Biochemist: The target is a SAM domain-containing protein from Dreissena polymorpha, possibly just one domain of it.

Target sequence: MAVRKTVENVLQEIGLYALLGNFVGQKIEFDSLTHLSDTELGRLSVTTIGDRVRLREKVREVGQLQDNSVSRWVKYNLSLYNARNQRKFR

Starting minibinder: SPPPPGPEQVRALRRLKKDRGAFRRMVAAYIDFNAEEIIEDLGITPEDLDALDLDDFVDQLLAEL

A model of the two together, with the target as the first chain:
């Protein structure tokens, strides 16, 4: 799932899923991703500037999308959607 | 009504909006993860929620951004 806070989701979304074993092997969790240096990323085989930028941007994005305000916004709009359609499935 | 998402969350949502498939997956994941709460709060059945026109709902959300 695109918004789950997992290393697997982040790697999948940026096309680096093949590296998941490296991260699991080093016991890297989602919360650690923001703290990895370029040296540490290199040891995990994240070697190009582009991949490192995409990784860091995706981690920030996932964090923002998991904020409770987003969940509340989706739920609120679903309640409005349900009310507006006047057709409820019973 | 709940407060709107903050500026950083809106920015992330607008970036995601450019990839409708990813946006749709985010909405689907929220609904799936919170299905019990949604069913209770909206007073609908699990079958009603499964019958939700997700694409139409996604279009409504995208229009809010």
């Amino acid at each position: 799932m695109a918004v789950r806070k997992t290393v697997e989701n982040v790697l999948q979304e940026i096309g680096l899923y093949a590296l998941l074993g490296n991260f699991v092997g080093q016991k890297i969790e989602f919360d650690s991703l923001t703290h990895l240096s370029d040296t540490e990323l290199g040891r995990l085989s994240v070697t190009t500037i582009g991949d490192r930028v995409r990784l860091r941007e995706k981690v920030r994005e996932v964090g923002q999308l998991q904020d409770n305000s987003v969940s509340r916004w989706v739920k609120y709009n679903l309640s409005l959607y349900n009310a507006r359609n006047q057709r409820k499935f019973r | 009504s709940p407060p709107p998402p903050g500026p950083e969350q809106v920015r992330a949502l607008r970036r995601l909006k450019k990839d409708r498939g990813a946006f749709r997956r985010m909405v689907a994941a929220y609904i799936d993860f919170n299905a019990e709460e949604i069913i209770e709060d909206l007073g609908i059945t699990p079958e009603d929620l499964d019958a939700l026109d997700l694409d139409d709902f996604v279009d409504q959300l995208l229009a809010e951004l």

All structures and binding effects here are computational predictions, not laboratory measurements.

Does changing the binder's A to P at position 29 leave binding intact?

Structural biologist: No, it impairs predicted binding. A29, in helix 2, grazes the target's M1 and V3, while proline makes no lasting contact. Lacking a backbone NH, it probably also disturbs the helix.

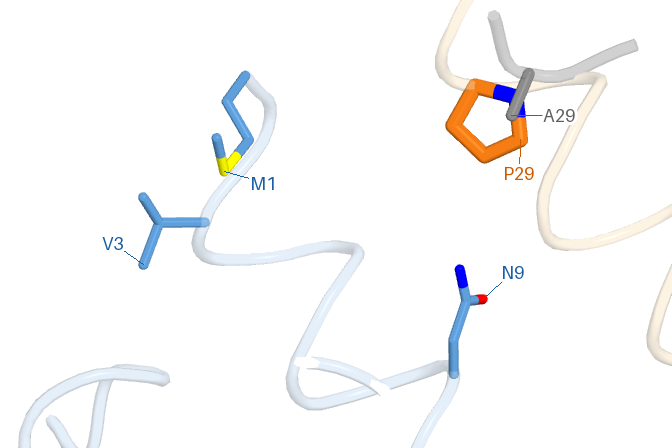
A to P at position 29 near target M1, V3 and N9, with the old side chain gray, the new orange and target residues blue. Here and below, any dashes link polar atoms that lie close in one sampled model; some don't hold up in repeat predictions, and the text doesn't count them.

Biochemist: Is E to D at position 64 better, worse or the same as the reference, our best design so far?

Structural biologist: About the same in the predictions. This helix 4 glutamate only brushes target W73 and N77, and the shorter aspartate still brushes N77. Binder A12 loses target Q64 at little apparent cost.

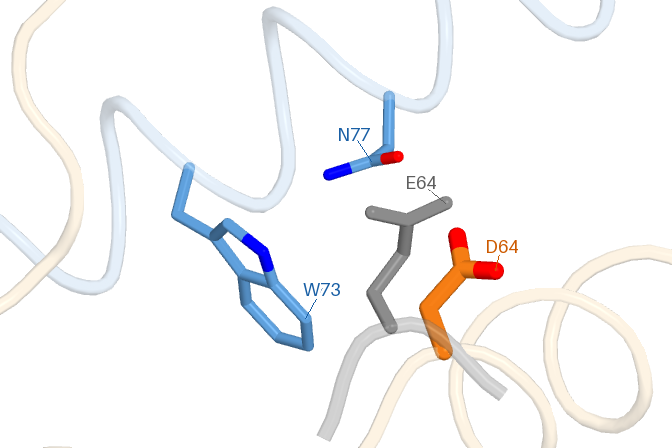
E to D at position 64, with target W73 and N77.

Biochemist: Would the binder do better or worse after L to I at position 52?

Structural biologist: Neither, predicted binding is similar. Both hydrophobic side chains rest against target L78 and Y81 from this loop. Binder A29 picks up target A2, but the reference stays.

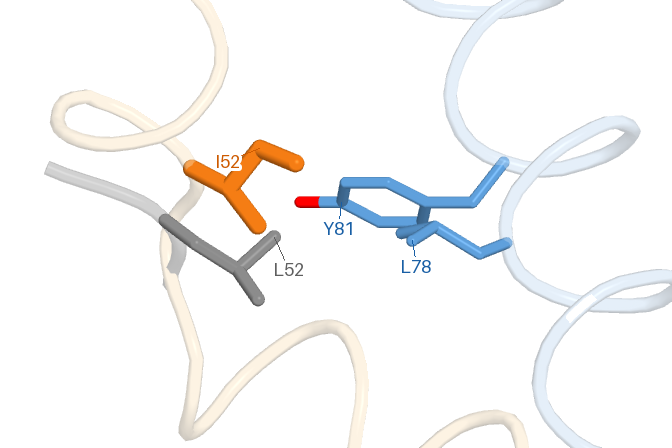
L to I at position 52, with target L78 and Y81.

Biochemist: Is F to Q at position 23 a downgrade?

Structural biologist: Yes, a large predicted one, with no reliable binding pose. F23 in helix 2 lies against target W73, and polar glutamine is probably a poor substitute for that aromatic packing.

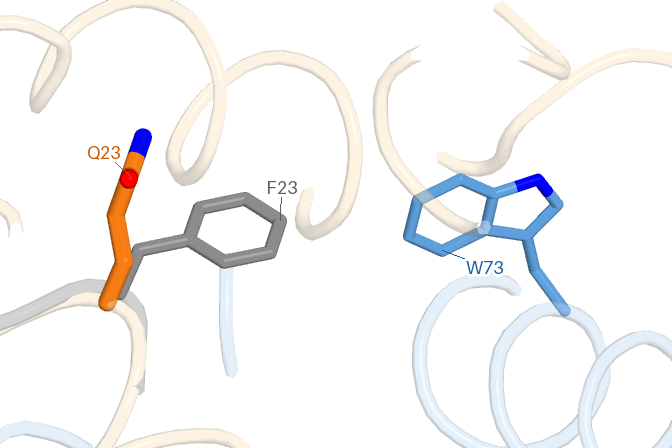
F to Q at position 23, overlaid on the reference pose, with target W73.

Biochemist: Does binding survive D to M at position 48?

Structural biologist: Yes, it is predicted to be essentially untouched. The helix 3 aspartate meets target F89, whereas methionine skims N82 and Q86. The charge seems dispensable here.

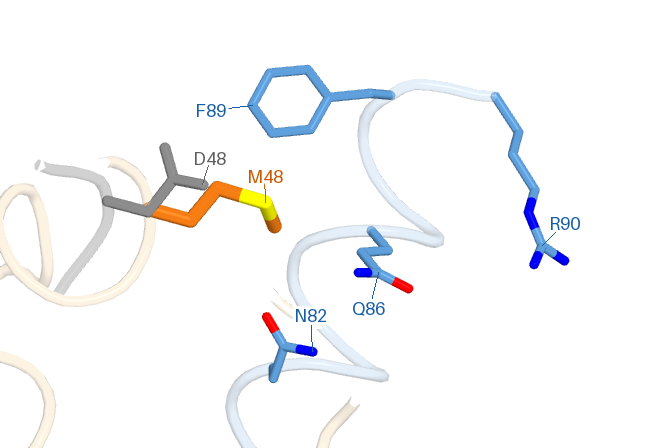
D to M at position 48, with target N82, Q86, F89 and R90.

Biochemist: How does the mutant with L to Y at position 61 compare with the reference?

Structural biologist: Far worse, by prediction, and its placement is uncertain. L61 in helix 4 fits against target W73 and N77, where a larger ring with a hydroxyl may not have room.

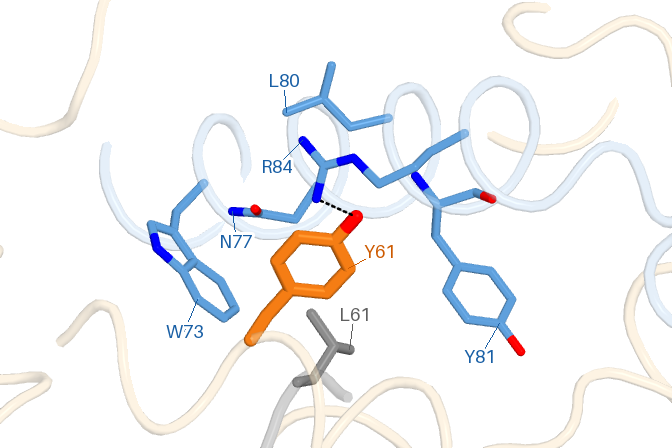
L to Y at position 61, with target W73, N77 and Y81.

Biochemist: Better or worse after E to D at position 8, D to I at 32 and L to Y at 65?

Structural biologist: Much worse, apparently, as no convincing complex is predicted. In the reference, E8 in helix 1 touches target Q64, D32 in helix 2 has no regular partner, and the binder's terminal L65 leans on target W73. Crowding there is plausible, but no edit is isolated.

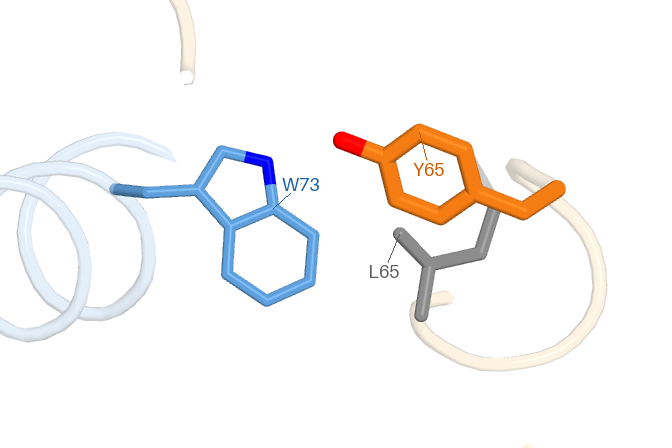
L to Y at position 65, overlaid on the reference pose, with target W73.

Biochemist: Is combining A to E at position 12, R to I at 15 and L to K at 65 a downgrade?

Structural biologist: Yes, a steep predicted one, without a dependable pose. Charges replace A12, beside target Q64 and L65, and binder L65, beside target W73. R15's salt bridge to target E57 also becomes impossible. Any of these could matter.

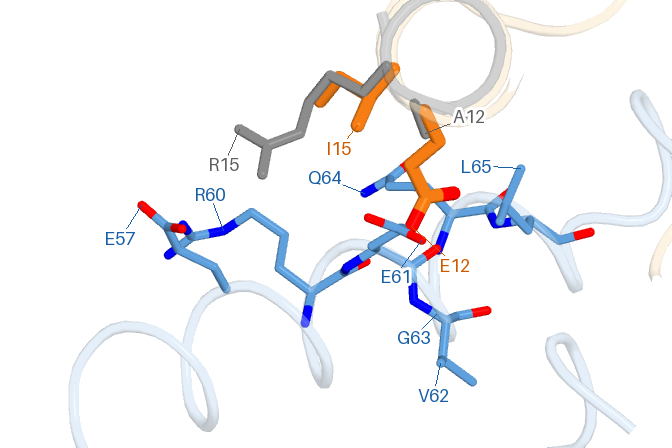
A to E at position 12 and R to I at 15, overlaid on the reference pose, with target E57, Q64 and L65.

Biochemist: Do A to Q at position 29, Y to K at 30 and E to K at 64 leave binding intact?

Structural biologist: Yes, and they improve predicted binding, so this mutant becomes the reference. Y30 in helix 2 lay against target S71, V74 and K75. Lysine keeps S71 and V74 and hydrogen-bonds to the backbone of target L65, a good use of its long reach and amine tip. K64 settles against target N77, Q29 has no stable partner, and binder L13 loses target V70. The credit can't be divided among the edits.

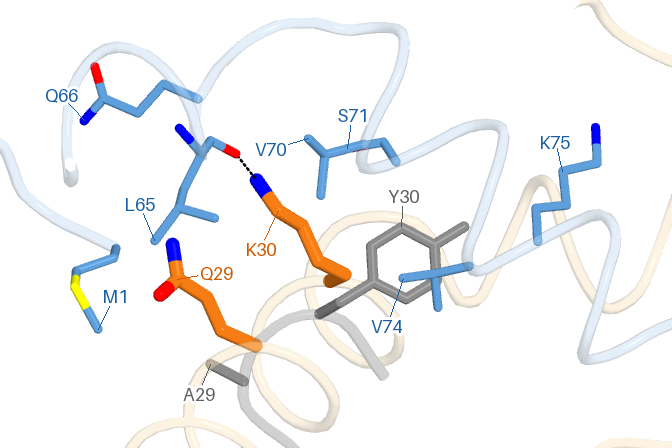
Y to K at position 30 and A to Q at 29, with target M1, L65, S71 and V74.

Biochemist: Where does the mutant with Q to H at position 9, D to Q at 41 and F to Q at 57 stand?

Structural biologist: Far below the reference in predicted binding, with no trustworthy pose. Q9 in helix 1 hydrogen-bonded to target Q64, D41 in helix 2 paired with K75, and F57 in helix 4 covered V74, N77, L78 and Y81. I suspect the lost ring, but can't separate the effects.

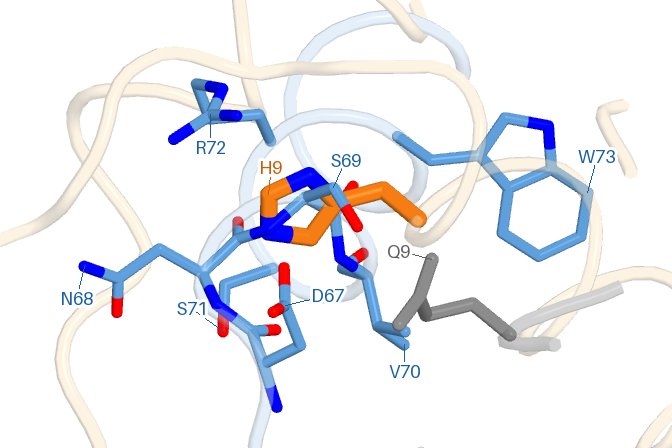
Q to H at position 9, overlaid on the reference pose, with target D67 and V70.

Biochemist: Would binding be better or worse after L to R at position 42?

Structural biologist: Better, the predictions say, and this becomes the reference. The loop leucine sat against target L78 and S79, while arginine lies along K75. Binder I31 and I44 now reach L78, and I38 reaches K75, although D41 loses its salt bridge there. Since arginine and lysine share a charge, the gain probably comes from that repacking.

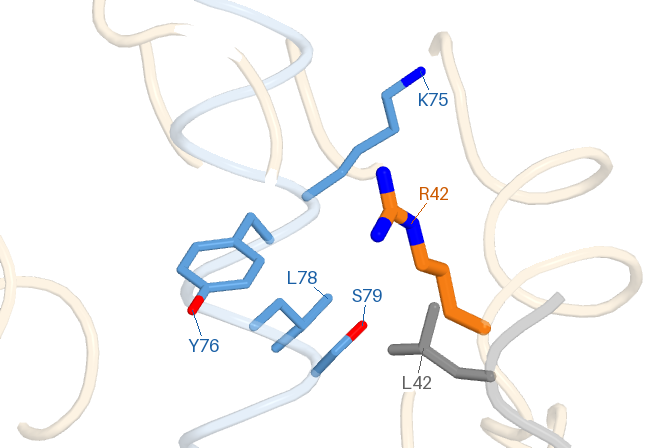
L to R at position 42, with target K75, L78 and S79.

Biochemist: Are R to Q at position 15, K to V at 30 and R to A at 42 a downgrade together?

Structural biologist: Yes, a large predicted one. Position 15 skims target E61 either way. Valine keeps target S71 and V74 but cannot make lysine's backbone hydrogen bond, and A42 trades K75 for S79. Binder F23 loses target W73, A22 loses E13, and Q29 loses a hydrogen bond it now has to N9 in the reference. No single edit can be blamed.

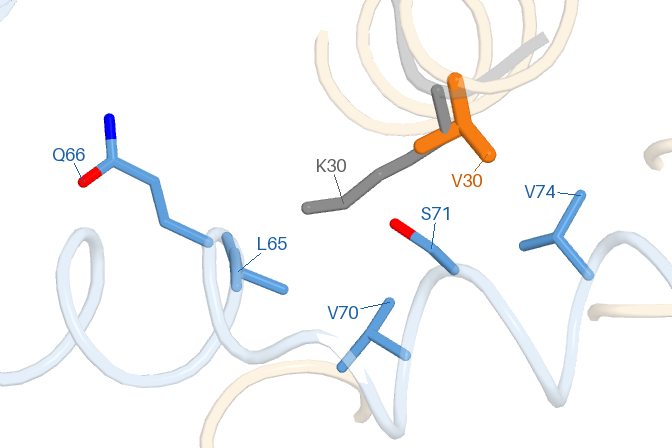
K to V at position 30, with target L65, S71 and V74.

Biochemist: Does M to I at position 26 preserve binding?

Structural biologist: No, predicted binding falls sharply. Methionine only grazes target V70, and isoleucine has no consistent contact. However, binder A22 and R25 lose target E13, including R25's salt bridge, and Q29 loses N9. The branched side chain may shift helix 2.

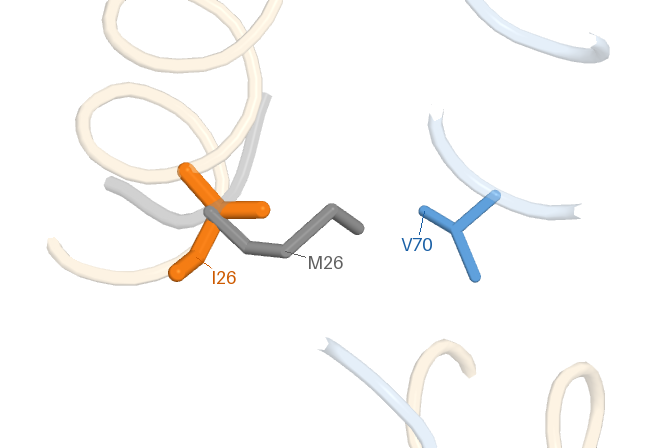
M to I at position 26, with target V70.

Biochemist: Is L to V at position 13 better, worse or the same?

Structural biologist: Far worse, as modelled. In helix 1, valine keeps leucine's contacts with target L65 and W73 and adds V70, so local contacts don't explain it. Binder A22, Q29 and F57 lose target E13, N9 and V74 respectively, suggesting wider resettling around the smaller residue.

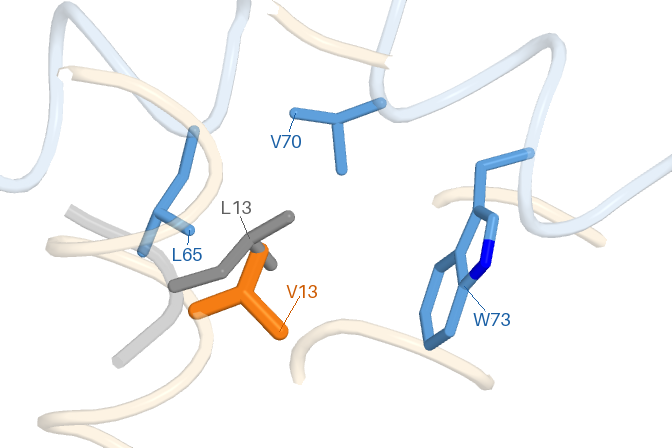
L to V at position 13, with target L65, V70 and W73.

Biochemist: Would P to A at position 3, L to D at 13 and R to A at 42 help or hurt?

Structural biologist: Hurt badly, by prediction, leaving no credible pose. P3, in the opening loop, hardly touched target R72, and R42 lay along K75. Placing aspartate against hydrophobic target L65 and W73 looks costly, though it isn't tested alone.

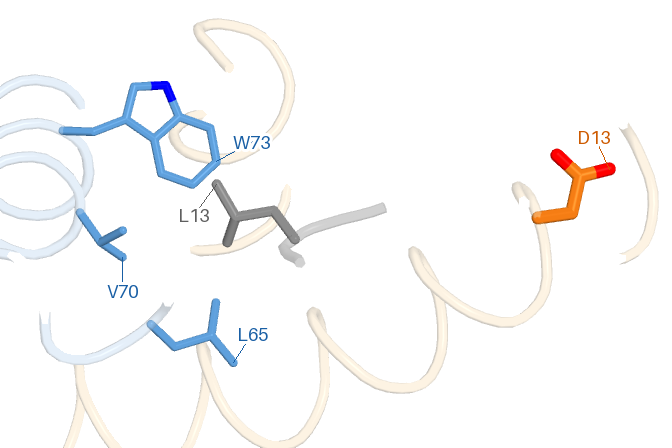
L to D at position 13, overlaid on the reference pose, with target L65, V70 and W73.

Biochemist: Is P to E at position 2 a downgrade?

Structural biologist: Yes, a severe predicted one, with the pose unresolved. P2 rests on target Y76. Proline stacks well on aromatic rings and stiffens a loop, and flexible, charged glutamate probably offers neither benefit.

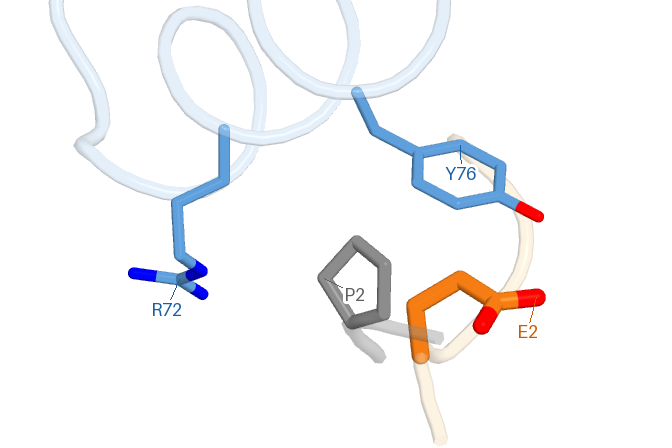
P to E at position 2, overlaid on the reference pose, with target R72 and Y76.

Biochemist: Does D to G at position 56 leave binding intact?

Structural biologist: Yes, predicted binding is essentially unchanged, and the reference stays. The helix 4 aspartate touches and hydrogen-bonds to target Y81, which glycine barely reaches. That bond seems to contribute little.

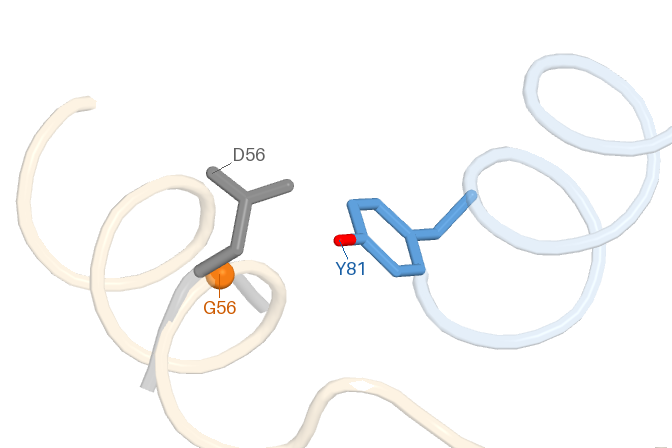
D to G at position 56, with target Y81.

Biochemist: How does the mutant with K to H at position 18, Q to A at 29 and L to I at 52 compare?

Structural biologist: Much worse in the predictions, with no settled pose. K18 in helix 1 had no regular target partner, while Q29 touched target M1 and hydrogen-bonded to N9. Isoleucine at 52, by target L78 and Y81, was tolerated earlier, so suspicion falls on the other edits, without proof.

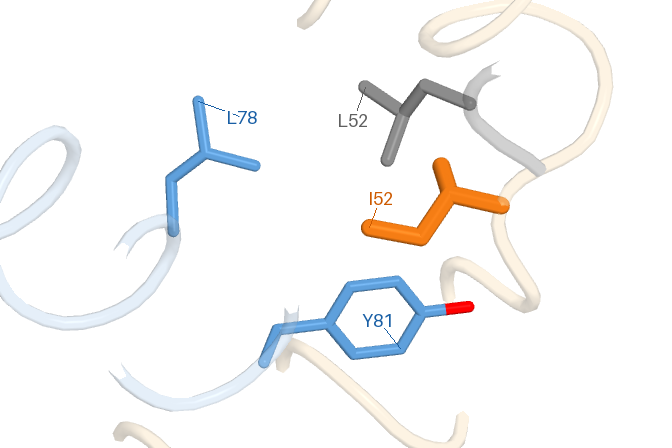
L to I at position 52, overlaid on the reference pose, with target L78 and Y81.

Biochemist: Which design is best overall?

Structural biologist: The one carrying A to Q at position 29, Y to K at 30, L to R at 42 and E to K at 64. It is predicted to bind far better than the start, with a confidently modelled interface.

Final sequence: SPPPPGPEQVRALRRLKKDRGAFRRMVAQKIDFNAEEIIEDRGITPEDLDALDLDDFVDQLLAKL

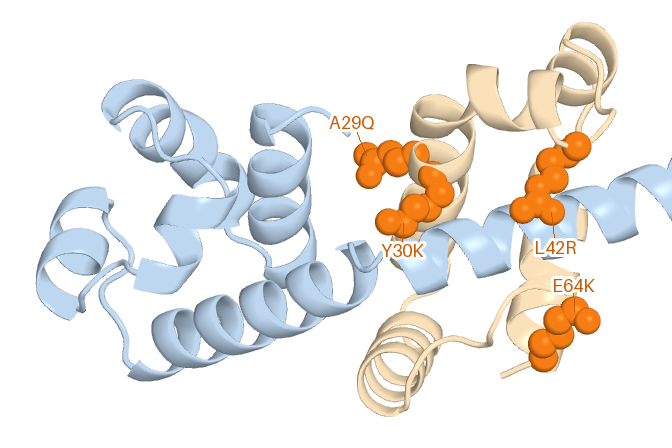
The final complex, with the target pale blue, the binder pale orange and side chains differing from the start as orange spheres.

Biochemist: What does this target want from a binder?

Structural biologist: The predictions favor closely fitted hydrophobic cover along its helix from W73 to Y81. That means leucine at binder positions 13 and 61 and aromatic F23 around target W73, with proline at 2 against Y76. Binder F57, I31, I38 and I44 cover target L78, though they aren't tested individually.

Around that core, they favor arginine at 42 along target K75 and flexible methionine at 26. The combination of Q29, K30 and K64 supplies modelled hydrogen bonds to target N9, the L65 backbone and N77. Positions 48 and 56 look more forgiving, and 52 accepts leucine or isoleucine.

They argue against proline at 29, branching at 26, shrinking 13, enlarging 61, and polar or charged replacements at 2 and 23.